Nanobody variants against a CIA30 family protein

The target was a CIA30 family protein from Pseudomonadota, possibly a single domain of it. The site was a face of strands and its flanking loops, with aromatic, aliphatic and basic side chains. The binder was a 117-residue nanobody, numbered sequentially rather than by an antibody scheme.

Target sequence: MQAEVSTENNGGFVQMALDLADGEALDASSYAGLEIEVFGNGERYNAHLRTTDTRLPWQAYRASFSAEPQWRRLLLPFSDFAPHRIDQPLRRDRLRRLGLVAIGRPFTAELCVARVALYRGDD

Starting nanobody: QVQLVESGGGLVQAGDSLRLSCAASGRYFEDLNLGWFRQAPGKERERVASINSIGGSTDYADSVKGRFTISRDNAKRTLYLQMNTLKPEDTAVYYCAANYPFSPLYWGQGTQVTVSS

A model of the two together, with the target as the first chain:
């Protein structure tokens, strides 16, 4: 499954956001995680996963990755997404948004995303 | 849910220094990305400096590198901008801005900085 990608330049704080759902939520309960295809600048980035449980702006489930200066396919297992400011464990049946944000250099982030998909684990 | 109040602006001479402060209200100041922006008369608002919530990494516009220093004090819930070697071109209203990642920016009301030659 693929979702549409959007980029926001929120007053000079560069971040990328992707709506994962056509409606209120995407049910990814049969999947193991996210697969992303990225080209970056060698810096580290956070992936923020938001669900219908993340009702407040400071809440997210977070994982990190490095984006090398060549196209790479990266796997981000749902188990790597740690709760931030939320007590509810990640529920995979209600995904809403994926956000990518630079950890090291917010004004000079150089990240391209070609593809975002769900992947399945072992049976 | 976040309110921002700037202070420390004023009229100074070229070459002087000035320190701006921004007091923030609201939850989890340590999670906010923070920045200073400025707008001169007849110009668009531009970024000056930013400091992210993760790792405390800083970034600066080319026009202020080496002269301005951004910093934050999470215990005092305050953002600072130390402005050294001020130039007339630095004359503007300076705005504090903040957001939680992937949320809209909150803005302060601004503080005037005027640098005379």
């Amino acid at each position: 499954m693929q979702a549409e990608v959007s980029t926001e330049n929120n007053g000079g704080f560069v971040q990328m956001a992707l709506d994962l759902a056509d409606g209120e939520a995407l049910d990814a309960s049969s999947y193991a995680g996210l697969e992303i295809e990225v080209f970056g600048n060698g810096e580290r980035y956070n992936a923020h996963l938001r669900t219908t449980d993340t009702r407040l702006p400071w809440q997210a489930y977070r994982a990190s990755f490095s984006a090398e200066p060549q196209w790479r396919r990266l796997l981000l297992p749902f188990s790597d997404f740690a709760p931030h400011r939320i007590d509810q464990p990640l529920r995979r049946d209600r995904l809403r948004r994926l956000g990518l944000v630079a950890i090291g250099r917010p004004f000079t982030a150089e990240l391209c995303v070609a593809r975002v998909a769900l992947y399945r684990g072992d049976d | 849910q976040v309110q921002l109040v700037e202070s420390g602006g004023g009229l100074v001479q070229a070459g002087d220094s000035l320190r701006l402060s921004c007091a923030a209200s609201g939850r989890y100041f340590e999670d906010l990305n923070l920045g200073w922006f400025r707008q001169a008369p007849g110009k668009e608002r531009e970024r000056v400096a930013s400091i992210n919530s993760i790792g405390g990494s800083t970034d600066y516009a080319d026009s202020v590198k080496g002269r301005f220093t951004i910093s934050r004090d999470n215990a005092k819930r305050t953002l600072y901008l130390q402005m050294n070697t001020l130039k007339p071109e630095d004359t503007a209203v300076y705005y504090c801005a903040a957001n939680y990642p992937f949320s809209p920016l909150y803005w302060g009301q601004g503080t005037q900085v005027t640098v005379s030659s």

At the start, the binder's CDR1 lay against target Trp58, His84 and Arg85, its CDR2 against the target loop from Ile103 to Phe107, and its CDR3 across the strands around target Gln15 and His48. All structures and outcomes here came from computational prediction, and none was measured at the bench. Each variant was made from the best design so far, called the parent, and every edit was to the binder.

Variant 1. Asn99Arg with Pro101Leu, both in CDR3, was predicted to be unfavorable for binding. Arg99 reached target Asn10 and Phe13, and Leu101 added target Gln15 and Val101 to the proline's contact with His48. However, binder Phe102 lost its packing and backbone hydrogen bond with target Gln15, a bond Leu101 now made. The larger side chains may have shifted the loop unproductively. The parent was kept.

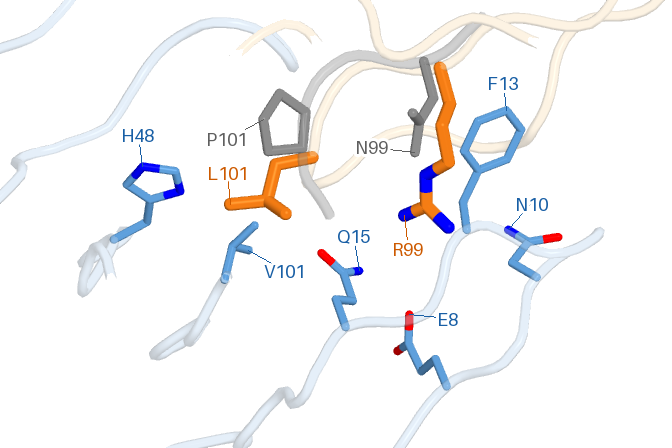
Pro101Leu and Asn99Arg near target Asn10, Phe13, Gln15 and His48, with old side chains gray, new ones orange and target residues blue. In every panel, a dashed line is a polar contact in that particular model; the discussion ignores those that don't recur across predictions.

Variant 2. The bottom line on Asp31Gln with Phe102Leu was much poorer predicted binding, with no reliable placement on the target. Asp31 in CDR1 had formed a salt bridge with target Arg85, which neutral glutamine could not do. Phe102 had covered target Gln15, His48 and Gly99 to Val101. Either edit could have been responsible, and neither was kept.

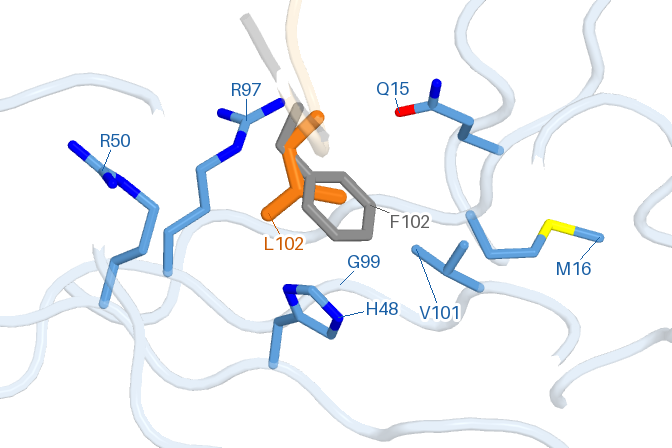
Phe102Leu near target Gln15, His48, Arg50 and Val101.

Variant 3. For Asn52Met in CDR2 with Leu105Tyr in CDR3, predicted affinity was similar to the parent's. Met52 packed against target Phe13 and Pro106, whereas asparagine had only grazed the target. Tyr105 kept leucine's contacts with target Asn10 and Gly11, adding Phe13 and a hydrogen bond to the Asn10 backbone. The extra contacts brought no evident gain, so the parent stayed.

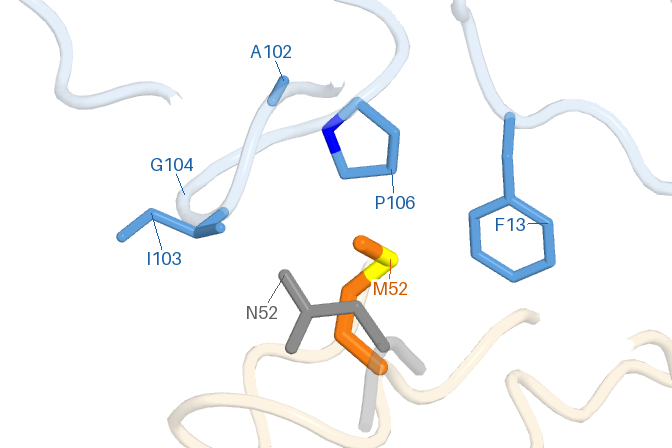
Asn52Met near target Phe13, Ile103 and Pro106.

Variant 4. Relative to the parent, Ile54Leu with Asn99Asp greatly weakened the predicted association, leaving the complex uncertain. Ile54 in CDR2 had rested on target Ile103, and Asn99 had only brushed target Phe13 and Gln15. A carboxylate without a positive partner at 99 may have been costly, though the reshaped side chain at 54 could also have mattered. Both edits were dropped.

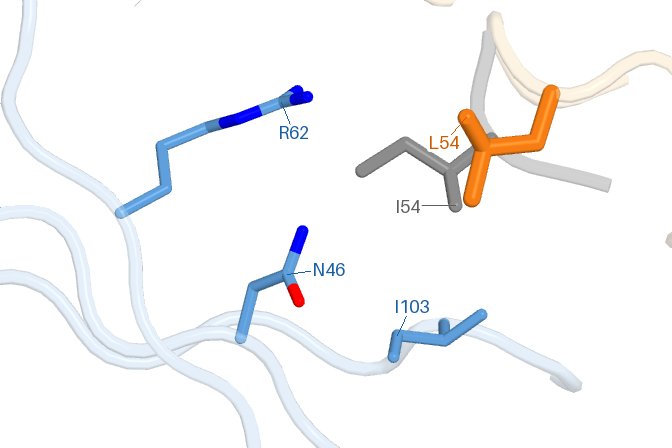
Ile54Leu, laid onto the parent's pose, near target Asn46, Arg62 and Ile103.

Variant 5. Asp31Arg, Leu34Ile and Ser50Ala together were predicted to be very unfavorable for binding, and no dependable pose emerged. Binder Leu34 had skimmed target Phe13, and binder Ser50 had packed against it. The charge reversal was the likeliest cause, since it put arginine where Asp31 had paired with target Arg85. The parent was retained.

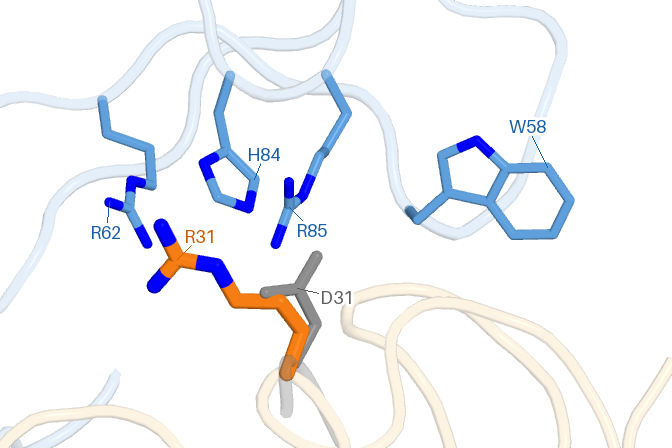
Asp31Arg, laid onto the parent's pose, near target Trp58, His84 and Arg85.

Variant 6. Tyr100Asp, Pro101Glu and Phe102Asp came down to far poorer predicted binding, without a credible complex. The original CDR3 residues had covered target Pro57, Trp58, His48 and Val101. Three consecutive carboxylates probably gave up too much nonpolar packing and repelled one another. No single edit could be blamed, and none was adopted.

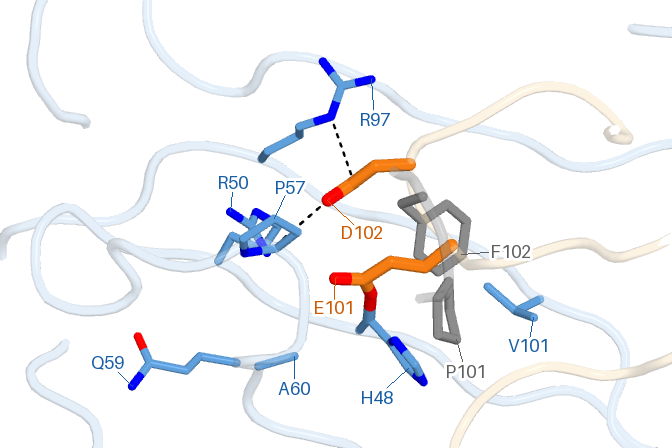
Phe102Asp and Pro101Glu near target His48, Arg50 and Arg97.

Variant 7. With Leu34Tyr and Phe102Pro, predicted affinity was far lower and the binder's position was unresolved. Proline has no backbone NH and restricts loop shape, which may have disrupted the backbone hydrogen bond from position 102 to target Gln15. Tyrosine at 34, where leucine scarcely met the target, may also have crowded the nanobody's own fold. The parent stood.

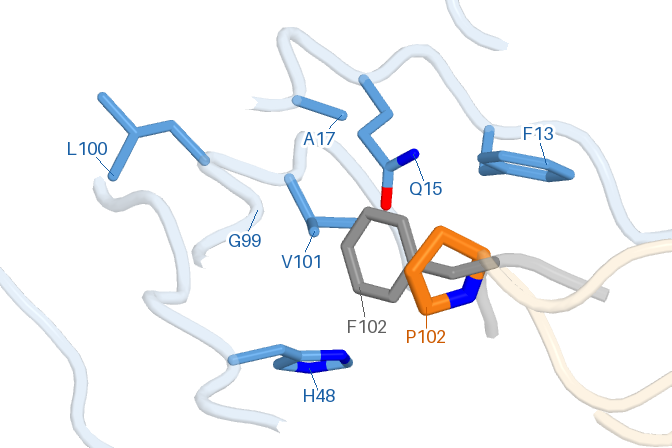
Phe102Pro near target Gln15, His48, Gly99 and Val101.

Variant 8. Compared with the parent, Pro101Leu with Phe102Glu strengthened the predicted association. Leu101 extended the contact with target His48 to Trp58 and Ala60. Glu102 gave up much of the ring's packing but formed a salt bridge with target Arg50 and a hydrogen bond to His48. Binder Asn99 gained a hydrogen bond to target Gln15, while some packing on target Phe13 and Ile103 was lost. Leu101 had not sufficed in variant 1, so pairing it with an acid suited to this basic patch may have mattered. This became the parent.

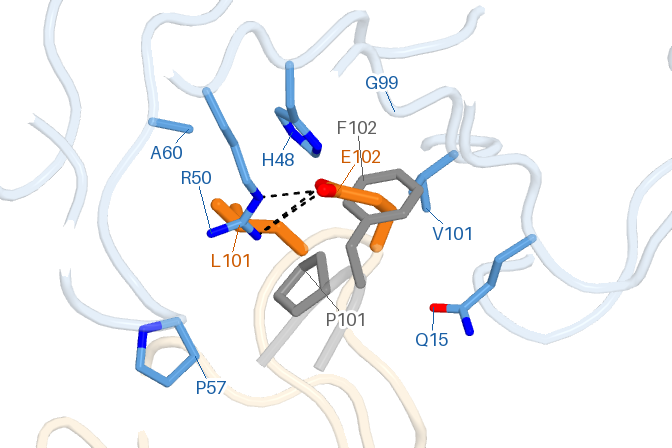
Phe102Glu and Pro101Leu near target His48, Arg50 and Ala60.

Variant 9. Tyr28Phe, Asp31Glu and Ser103Leu were together predicted to be unfavorable for binding. In CDR1, Phe28 kept target Trp58 but lost Arg85, and Glu31 kept the salt bridge to target Arg85 but lost the hydrogen bond to His84. In CDR3, Leu103 packed on target Arg50 and Pro57, and Glu102 gained a salt bridge to target Arg97. These gains apparently did not offset the CDR1 changes, and the parent was kept.

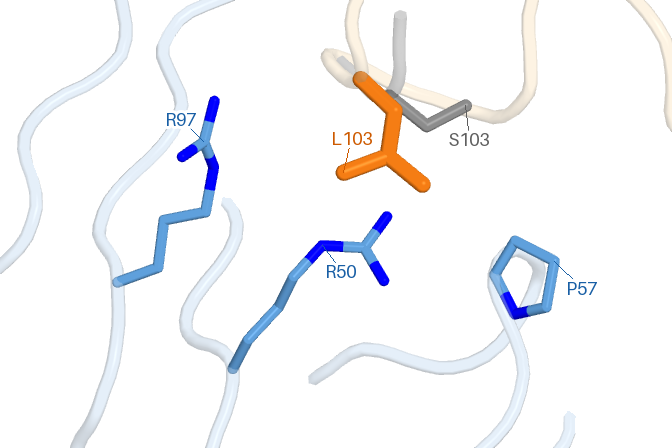
Ser103Leu near target Arg50, Pro57 and Arg97.

Variant 10. The net result of Tyr28Phe with Asp31Glu, leaving Ser103 alone, was poorer predicted binding. Phe28 packed on target Trp58 and Arg85 as tyrosine had, and Glu31 preserved both the His84 hydrogen bond and the Arg85 salt bridge. The contacts did not explain the decline, although glutamate's extra length may have fitted less well. Neither edit was carried forward.

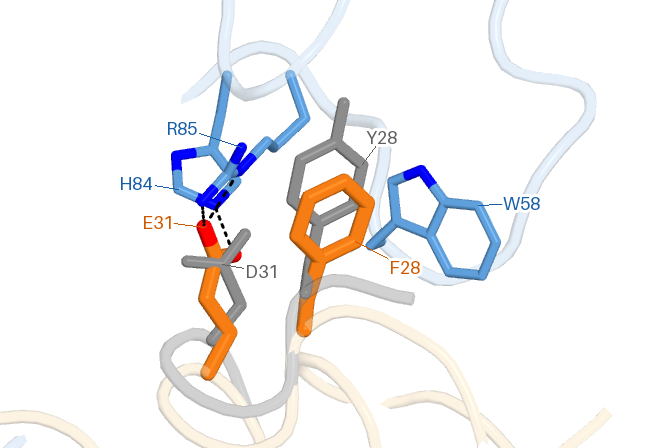
Asp31Glu and Tyr28Phe near target Trp58, His84 and Arg85.

Variant 11. For Glu30Asp, Asn99Gln and Leu101Thr, predicted affinity was far below the parent's. The shorter Asp30 lost the salt bridge to target Arg85, and Gln99 traded the hydrogen bond to target Gln15 for packing on Phe13. Thr101 hydrogen-bonded to target His48 but left Trp58 and Ala60, while Glu102 lost its own bond to His48. Any of these losses could have contributed, and the variant was discarded.

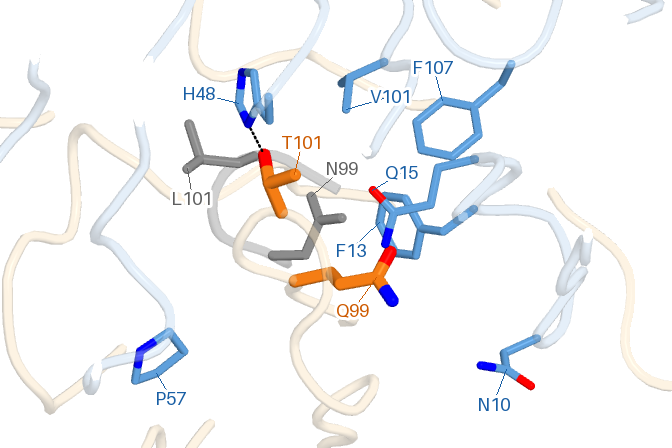
Leu101Thr and Asn99Gln near target Phe13, Gln15, His48 and Val101.

Variant 12. Against the parent, Tyr28Phe, Asn52Ser and Asn99Arg strengthened the predicted association. Phe28 kept tyrosine's contacts, and Ser52 stayed on target Pro106 but lost a hydrogen bond to the Ile103 backbone. Arg99 left target Gln15 to bond with the Pro106 backbone and lie against Phe107. Binder Asn33 and Ile54 also gained packing on that loop. Arginine's reach plausibly helped secure the loop, an arrangement not seen in variant 1, but its effect was not isolated. All three edits entered the new parent.

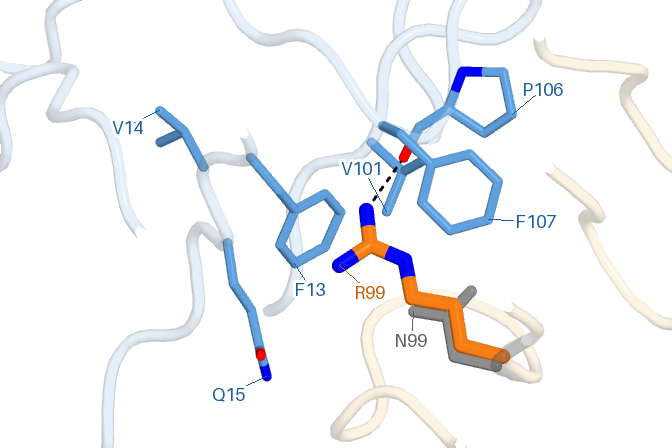
Asn99Arg near target Phe13, Gln15, Pro106 and Phe107.

Variant 13. Tyr100Ile with Ser103Thr was predicted to be neutral for binding. Ile100 packed on target Pro57 and Trp58 as tyrosine had, suggesting that nonpolar bulk could stand in for the ring. Thr103, like serine, remained at the margin of the interface. Binder Ser52 gained target Gly104 while Leu101 lost target Ala60. The parent was unchanged.

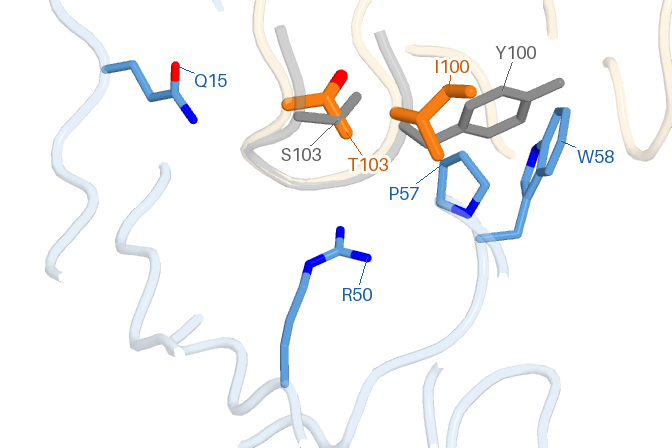
Tyr100Ile and Ser103Thr near target Arg50, Pro57 and Trp58.

Variant 14. Gly55Asp in CDR2 with Pro104Asn in CDR3 amounted to improved predicted binding. Asp55 only grazed target Ile103 and Gly104, and binder Ser52 gained packing on the latter. Asn104 hydrogen-bonded to target Gln15, which proline had merely brushed. Supplying that amide with a polar partner was the more apparent explanation, though neither edit was tested alone. This became the parent.

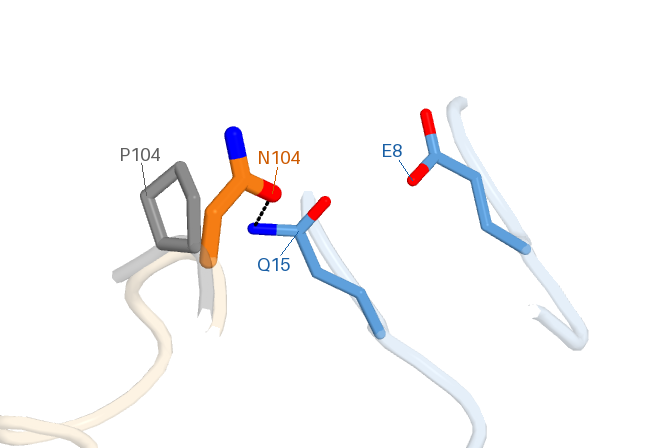
Pro104Asn near target Glu8 and Gln15.

Variant 15. With Asn104Leu and Tyr106Ala, predicted affinity was far lower and no trustworthy pose was found. Leucine could not make asparagine's hydrogen bond to target Gln15. Binder Tyr106 had hardly touched target Pro57, but its ring may have supported the shape of CDR3. Both edits were rejected.

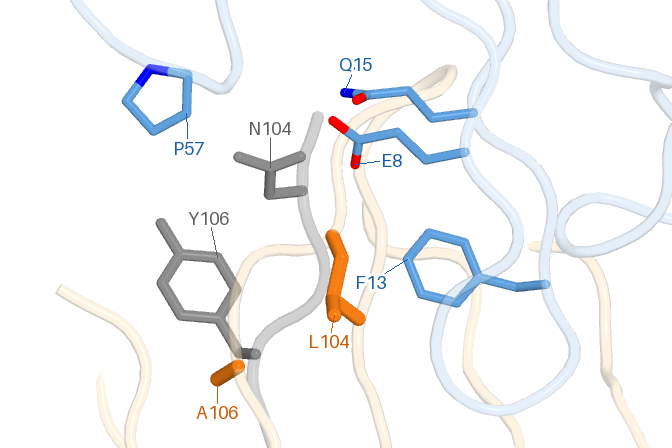
Asn104Leu and Tyr106Ala, laid onto the parent's pose, near target Phe13, Gln15 and Pro57.

Variant 16. Relative to the parent, Asp31Lys, Glu102Arg and Leu105Met greatly weakened the predicted association, with no convincing placement. Asp31 and Glu102 had paired with target Arg85 and Arg50, so the two reversals probably turned attraction into repulsion. Any effect of replacing Leu105, which by now lay on target Phe13 and Phe107, was obscured. The parent stayed.

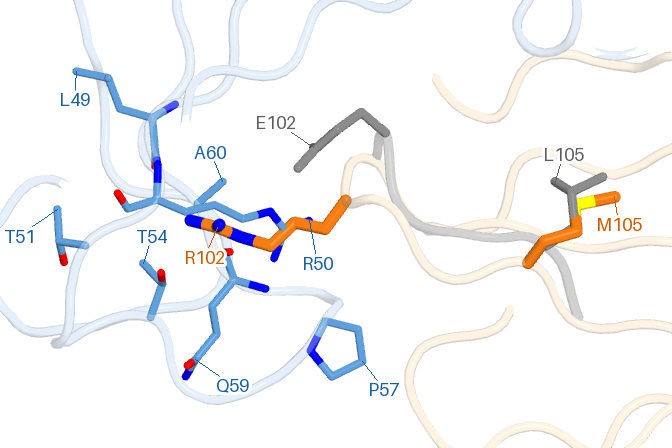
Glu102Arg and Leu105Met, laid onto the parent's pose, with target Arg50, Pro57 and Gln59.

Variant 17. Phe28Lys, Ala97Gly and Tyr100Arg were predicted to be highly unfavorable for binding, and the complex was poorly defined. Both rings had packed on target Trp58, and their replacements brought positive charge toward an already basic region. Glycine at 97, where alanine had skimmed target Phe107, may also have loosened the base of CDR3. None was kept.

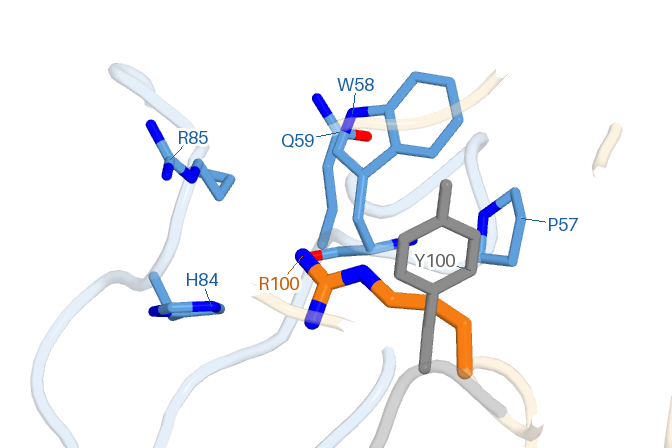
Tyr100Arg, laid onto the parent's pose, near target Pro57, Trp58 and Arg85.

Variant 18. On balance, Phe28Ala with Leu105Pro left predicted binding about the same. Ala28 still touched target Trp58 but not Arg85, and Pro105 kept leucine's packing on target Phe13 and Phe107. Binder Glu30 lost its salt bridge, while framework Arg45 gained a hydrogen bond to the target Gly11 backbone, among other shifts. Neither position seemed to require a large side chain, but the parent was retained.

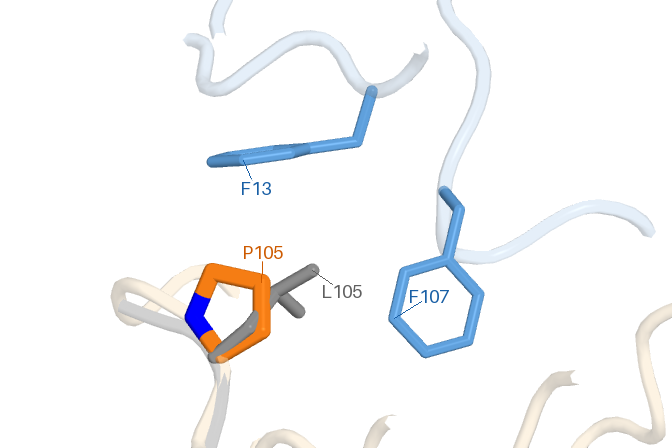
Leu105Pro near target Phe13 and Phe107.

Variant 19. For Ser50Ala, Ser57Arg and Leu101Thr, predicted affinity was far lower than the parent's. Ala50 stayed on target Phe107, and Arg57 added a salt bridge to target Glu43. Thr101 again lost target Trp58 and Ala60, and the hydrogen bonds from Glu102 and Asn104 to target Gln15 and His48 disappeared. Together with variant 11, this suggested that leucine helped seat CDR3. The variant was discarded.

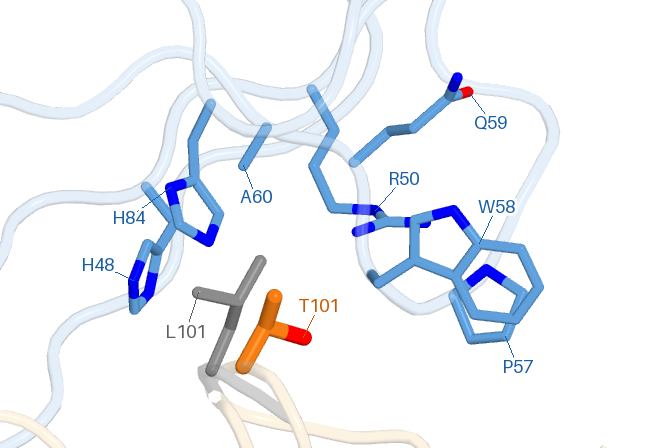
Leu101Thr near target His48, Trp58 and Ala60.

The best design overall was variant 14, carrying Tyr28Phe, Asn52Ser, Gly55Asp, Asn99Arg, Pro101Leu, Phe102Glu and Pro104Asn. It was predicted to bind far better than the starting nanobody, and its interface was modelled with confidence.

Final nanobody: QVQLVESGGGLVQAGDSLRLSCAASGRFFEDLNLGWFRQAPGKERERVASISSIDGSTDYADSVKGRFTISRDNAKRTLYLQMNTLKPEDTAVYYCAARYLESNLYWGQGTQVTVSS

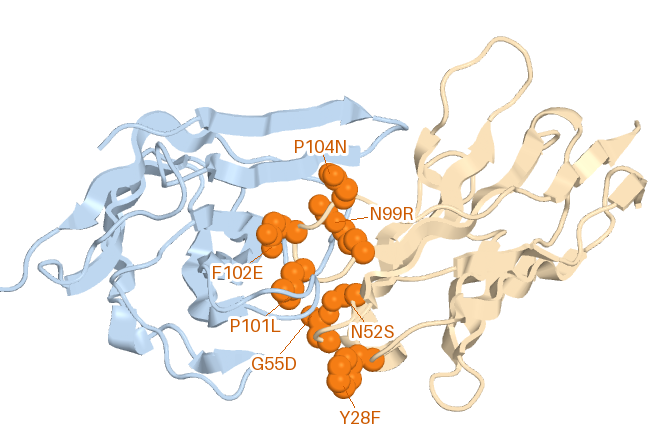
The final complex, with the target pale blue, the binder pale orange and side chains that differ from the start as orange spheres.

The predictions favored a binder that met this target's arginines with acids and covered the nonpolar surface beside them. In CDR1, that meant Glu30 and Asp31 facing target Arg85, with Asp31 also bonding to His84. In CDR3, it meant Leu101 against target His48, Trp58 and Ala60, next to Glu102 paired with Arg50. The favored design also had a polar Asn104 for target Gln15 and a long Arg99 reaching target Pro106 and Phe107. Binder positions 28, 100 and 105 accepted more than one side chain capable of nonpolar packing.

Because edits came in groups, these preferences remained inferences. The predictions argued against positive charge at binder positions 31 or 102, a wholly acidic stretch from 100 to 102, threonine at 101, and changing the length of the CDR1 acids. Added contacts elsewhere did not reliably improve predicted binding, particularly when the bonds around target His48 and Gln15 were disturbed.